Reshaping a nanobody against DsbD

The nanobody in this study covered a mixed patch on the thiol:disulfide interchange protein DsbD from Gammaproteobacteria. The patch included a loop bearing a tryptophan, an adjoining helix with both acidic and basic side chains, and nearby loops offering asparagine, leucine and glycine. All structures and outcomes here were computed, so they are plausible predictions that no experiment has checked.

The target sequence: MGQTQAHLNFTQIKNVDELNSALAEAKGKAVMLDLYADWCVACKEFEKYTFSDPQVQSALKETVLLQANVTANNAQDKALLKQLNVLGLPTILFFNQQGQEQPEQRVTGFMDAAAFSAHLRNRQP

The starting nanobody: QVQLVESGGGLVQAGGSLRLSCAASGRISSNDAMGWFRRAPGKEREFVATIRWSDGRTFYTDSVKGRFTISRDHAKNTVSLQMNSLRPEDTAVYYCAAMLEYTVGGRYFIEFYWGQGTRVTVSA

Computed backbone of the complex, before any changes:
Amino acid sequence: MGQTQAHLNFTQIKNVDELNSALAEAKGKAVMLDLYADWCVACKEFEKYTFSDPQVQSALKETVLLQANVTANNAQDKALLKQLNVLGLPTILFFNQQGQEQPEQRVTGFMDAAAFSAHLRNRQP
Amino acid sequence: QVQLVESGGGLVQAGGSLRLSCAASGRISSNDAMGWFRRAPGKEREFVATIRWSDGRTFYTDSVKGRFTISRDHAKNTVSLQMNSLRPEDTAVYYCAAMLEYTVGGRYFIEFYWGQGTRVTVSA
Repeated sequence: MGQTQAHLNFTQIKNVDELNSALAEAKGKAVMLDLYADWCVACKEFEKYTFSDPQVQSALKETVLLQANVTANNAQDKALLKQLNVLGLPTILFFNQQGQEQPEQRVTGFMDAAAFSAHLRNRQP
Repeated sequence: QVQLVESGGGLVQAGGSLRLSCAASGRISSNDAMGWFRRAPGKEREFVATIRWSDGRTFYTDSVKGRFTISRDHAKNTVSLQMNSLRPEDTAVYYCAAMLEYTVGGRYFIEFYWGQGTRVTVSA
């Protein structure tokens, strides 16, 4: 079925309080947070070429998927980015099954499907 | 650091066209993007269009697809927005933006630079 692609379903969060609530609800599962904006060309490429890939989607099957949409670039968005120490887009944060961020595993900038799949395999011991 | 100067705004009747231009002073690198945002009276600034500096790859907000075209000129260091089939809801101050990406010490940064804006009014 060539033209229908499965899409990853991201839960939207707007601020750190919502992130913390989502992490608490996700205990027992790894969490991925995607920092995204419509004006971010590399974010669109991530969506089109990487998140669409079946191998990437399979690797994320048991991962809770969160997204913060900072397209407005307003004070709320800037505060969120500052609190997370996110300085550019795309940036992808990873949290372990205990809700603890693994900062060494952050992805910044575009990563193709093969590289991202390998990255996801290396997340956990 | 980049300075941005917009031009081309004005008053136009619905169905008409305008072309906005933005001249950048300063360096725009291959991974950087330039684009347009707009702010209608009483509303938050919203994204309109971007273009990647190196390859000209473009993205548009849904409400302007098929009507607006963003382009860039490397030689003039400019970005332009051709706005066709204008509607009263396109009335706004349009801001040129440059989104410059840096990596410093392994850390990834993006900085926004904004023009002062150019007013577009679309009358019924």

Residues are numbered sequentially along each chain, without an antibody numbering scheme. In the starting model, the nanobody's framework and its CDR2 and CDR3 loops gathered around the target's Trp39. CDR2 also met the helix, while CDR3 lay along the target loop from Leu87 to Leu89. Each mutant made one swap in the baseline, meaning the best design up to that point.

The first mutant changed Arg57 to Lys in CDR2, and predicted binding stayed about level with the baseline. Arginine had formed a salt bridge with the target's Glu45 while sitting near its positively charged Lys48. Lysine lost the bridge and kept the like-charged neighbor, which suggested that this bridge contributed little. The swap was not kept.

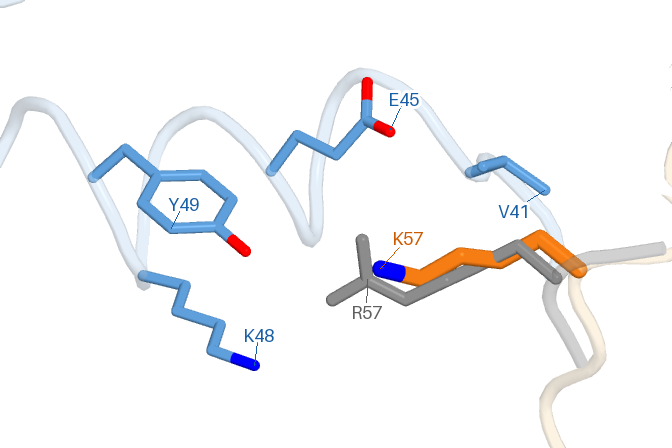
Arg57 to Lys, with the old side chain in gray, the new one in orange, and target residues Val41, Glu45, Lys48 and Tyr49 in blue. In every panel, a dashed line is a polar contact in that particular model; the text follows the consensus of the predictions, so the two can differ.

With Thr50 changed to Ser in CDR2, modelled binding was worse than the baseline's. Threonine had rested against the target's Trp39. Serine keeps the hydroxyl but lacks the methyl group, so lost packing was a possible cause, although the mutant could not be placed reliably enough to tell.

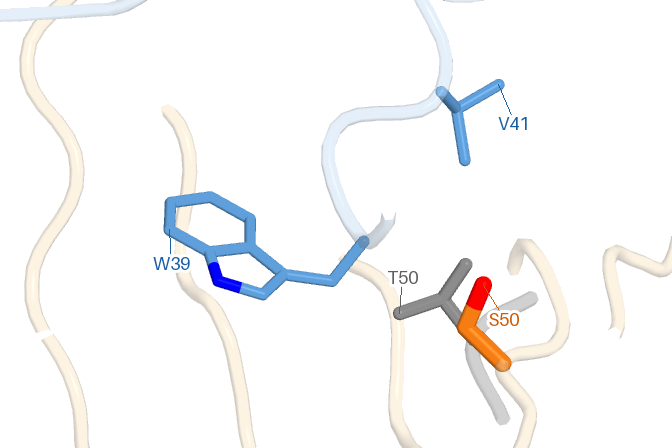
Thr50 to Ser, with the target's Trp39 and Val41.

Once Met99 in CDR3 was swapped to Phe, expected affinity was essentially unchanged. Both hydrophobic side chains lay against the target's Trp39, and in the mutant the binder's Thr50 gained a hydrogen bond to that tryptophan's backbone. The ring and the new bond brought no clear net benefit, so methionine stayed.

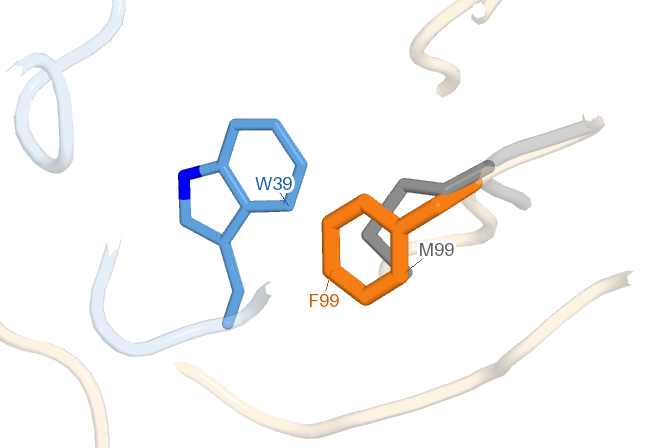
Met99 to Phe, beside the target's Trp39.

Changing Tyr108 to Trp in CDR3 neither tightened nor loosened the predicted grip appreciably. Tyrosine had touched the target's Gly88, Leu89 and Thr108 and hydrogen bonded to the Leu89 backbone. The larger ring kept that packing and reached the target's Pro90 and Gly109, but gave up the bond. Gain and loss may have cancelled, and the baseline stood.

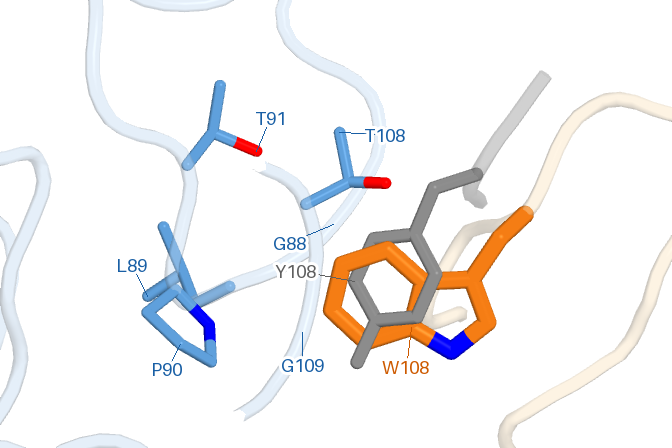
Tyr108 to Trp, with target residues including Gly88, Leu89, Pro90, Thr108 and Gly109.

Next came Arg52 to Ser in CDR2, and computed binding deteriorated. Arginine had leaned on the target's Val41 and formed a salt bridge with its Glu45. The mutant gave no trustworthy bound structure, but a short, neutral serine would probably struggle to replace either interaction.

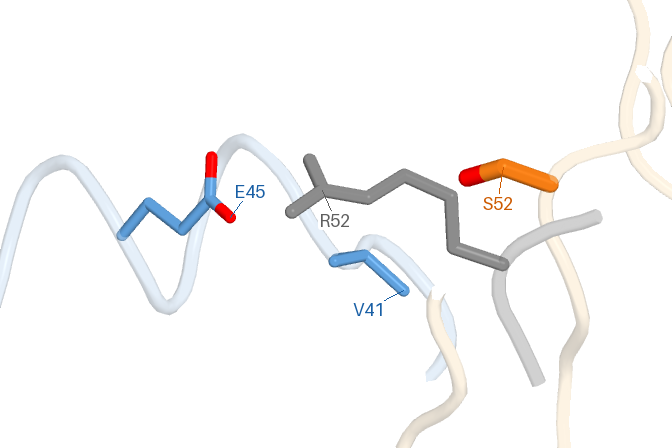
Arg52 to Ser, with the target's Val41 and Glu45.

After the swap of Phe109 to Tyr in CDR3, predicted binding was on par with the baseline. Either ring sat against the target's Leu87, and the added hydroxyl found no partner on the target. The swap was set aside.

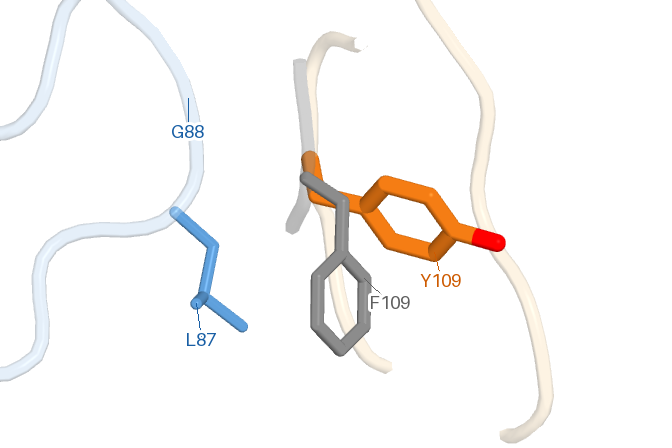
Phe109 to Tyr, with the target's Leu87 and Gly88.

When Glu101 in CDR3 was changed to Pro, expected affinity was far lower. Glutamate had only grazed the target's Leu89, so that contact hardly explained the drop, and the mutant's placement was uncertain. Proline restricts the backbone and removes its amide hydrogen, which may have disturbed the shape of CDR3.

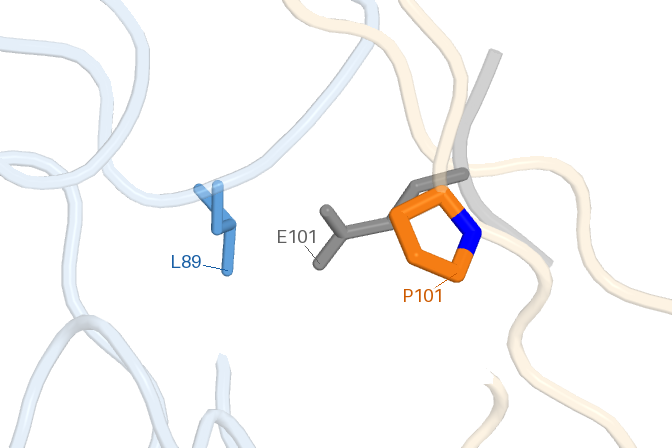
Glu101 to Pro, with the target's Leu89.

The Arg57 to Gln mutant had about the same modelled grip as the baseline. Neutral glutamine merely brushed the target's Val41 and Glu45, shedding both the salt bridge to Glu45 and the like-charge pairing with its Lys48. As with lysine, the bridge appeared dispensable. The starting design remained the baseline.

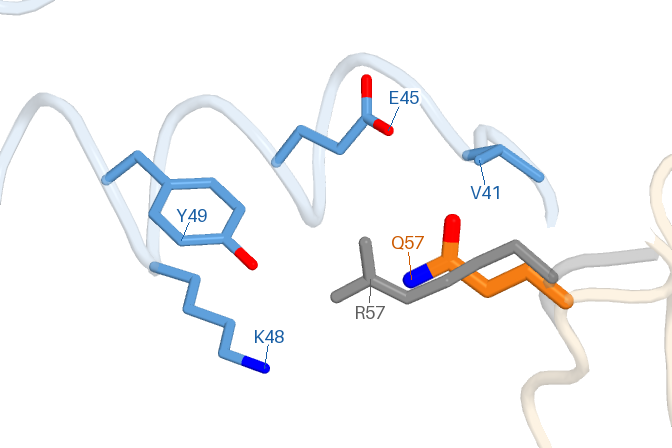
Arg57 to Gln, with the target's Val41, Glu45, Lys48 and Tyr49.

Another mutant took Thr50 to Asp, and predicted binding weakened relative to the baseline. No dependable pose emerged. A charged carboxylate is costly to shield from water and probably suited the target's Trp39 poorly. Like serine, aspartate also lacks threonine's methyl group, so both results fitted a need for nonpolar contact here.

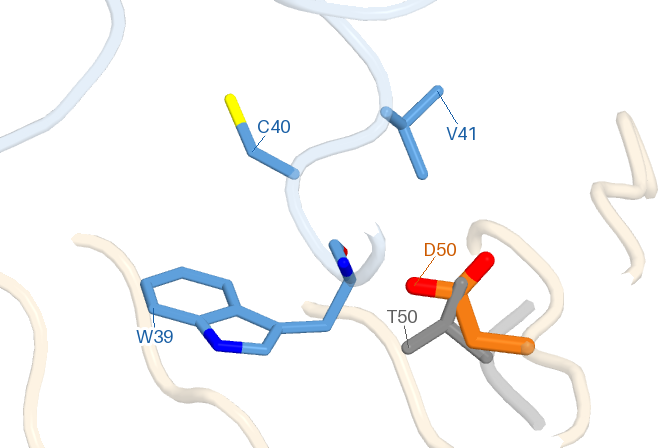
Thr50 to Asp, with the target's Trp39, Cys40 and Val41.

With Phe109 changed to Trp, computed binding was better than the baseline's. Phenylalanine had touched the target's Leu87, yet tryptophan made no lasting contact with the target. The nanobody shifted instead, with its Arg57 now against the target's Val41 and its Tyr108 against the target's Leu87. The benefit may therefore have been indirect, arising from how the bulkier ring seated the binder. This mutant became the baseline.

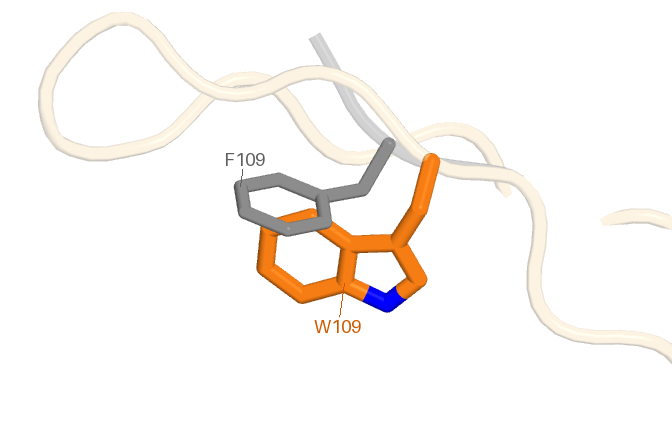
Phe109 to Trp, with the earlier binder superimposed on the mutant's pose.

Once Phe112 in CDR3 was swapped to Ile, expected affinity was far higher than that of the new baseline. Phenylalanine had contacted the target's Trp39 and Asn73. Isoleucine kept only Asn73, but the binder's Ile110 now settled against that asparagine too. The smaller, branched side chain may have let this stretch of CDR3 fit more closely. The baseline now carried both Trp109 and Ile112.

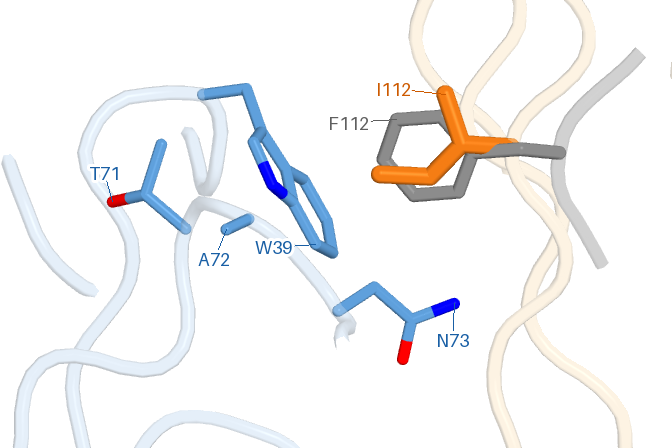
Phe112 to Ile, with the target's Trp39, Thr71, Ala72 and Asn73.

Changing Arg52 to Leu loosened the predicted grip greatly. Leucine still reached the target's Val41 but could not form the salt bridge with its Glu45. The pose shifted, and the binder's Arg57, Phe59 and Ile110 lost their packing against the target's Val41, Glu45 and Asn73, respectively. Together with the serine result, this suggested that the charge pair helped hold the wider interface in position. Arginine stayed.

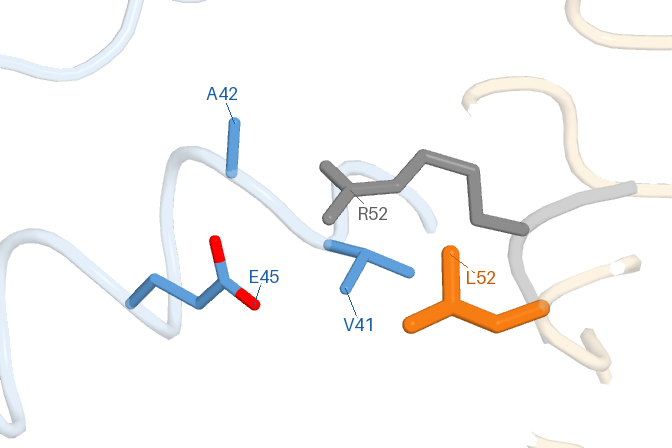
Arg52 to Leu, with the target's Val41, Ala42 and Glu45.

Then came Tyr108 to Pro, and modelled binding deteriorated sharply. In this baseline, tyrosine had stretched along the target loop from Val86 to Leu89. The mutant could not be positioned with confidence. Since tryptophan had been tolerated earlier, the likely problem was the loss of a broad aromatic surface, proline's constraint on the backbone, or both.

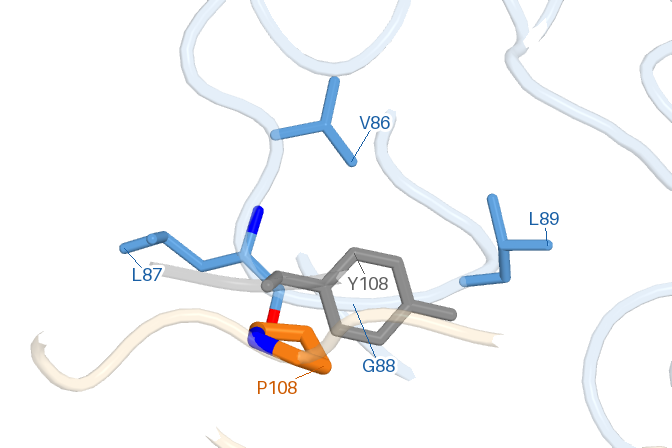
Tyr108 to Pro, superimposed on the baseline's pose, with the target's Val86, Leu87, Gly88 and Leu89.

After the swap of Glu101 to Gln, predicted binding roughly matched the baseline, which was retained. Both side chains only skimmed the target's Trp39 and Leu89. The negative charge seemed unnecessary, supporting the idea that proline had done its damage here through the backbone.

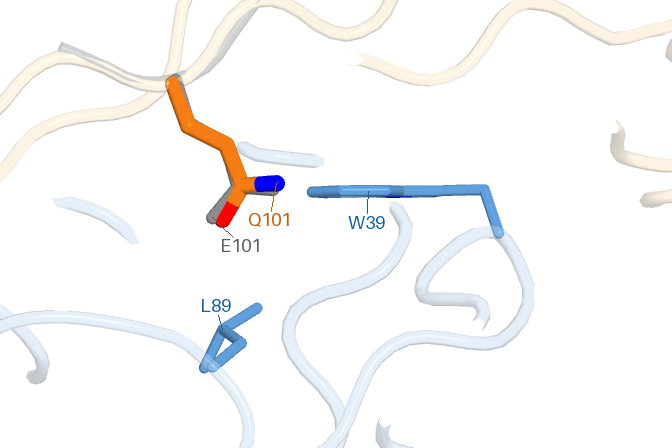
Glu101 to Gln, with the target's Trp39 and Leu89.

When Gly105 in CDR3 was changed to Arg, expected affinity was about the same. Neither residue made a persistent contact with the target, which may explain why so large a change in size and charge was tolerated. Glycine was kept.

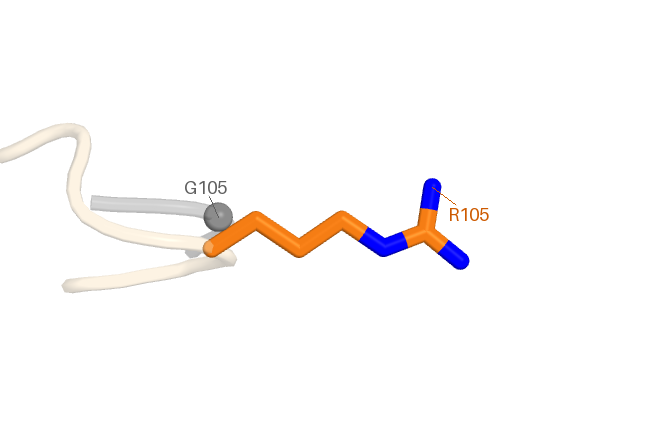
Gly105 to Arg in the binder.

The best design overall combined Phe109 to Trp with Phe112 to Ile. Its predicted binding was far better than the starting nanobody's, and its interface was modelled with confidence.

The final nanobody: QVQLVESGGGLVQAGGSLRLSCAASGRISSNDAMGWFRRAPGKEREFVATIRWSDGRTFYTDSVKGRFTISRDHAKNTVSLQMNSLRPEDTAVYYCAAMLEYTVGGRYWIEIYWGQGTRVTVSA

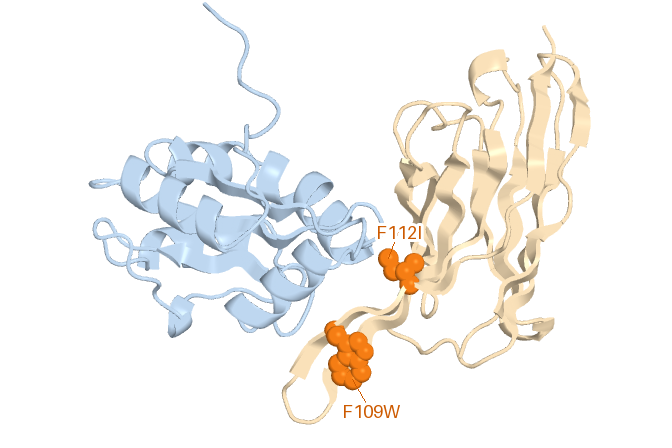
The whole final complex, with the target in pale blue, the binder in pale orange, and the side chains that differ from the start as orange spheres.

The predictions favored a binder that surrounded the target's Trp39 with largely nonpolar surface, supplied here by Phe37, Phe47, Thr50, Met99 and Ile110. Of these binder positions, only 50 and 99 were varied: 50 preferred threonine to serine or aspartate, while 99 accepted methionine or phenylalanine. Against the helix, where the binder's Phe59 also packed, they favored Arg52 paired with the target's Glu45. Binder position 57 tolerated lysine or glutamine as well as arginine.

In CDR3, the predictions favored a large aromatic at 108 to cover the target loop around Gly88, tryptophan at 109 despite its lack of lasting contact, and the more compact isoleucine at 112 beside the target's Asn73. They argued against trimming or charging the binder's Thr50, giving up its Arg52 salt bridge, or putting proline at 101 or 108, even though the side chain at 101 scarcely met the target.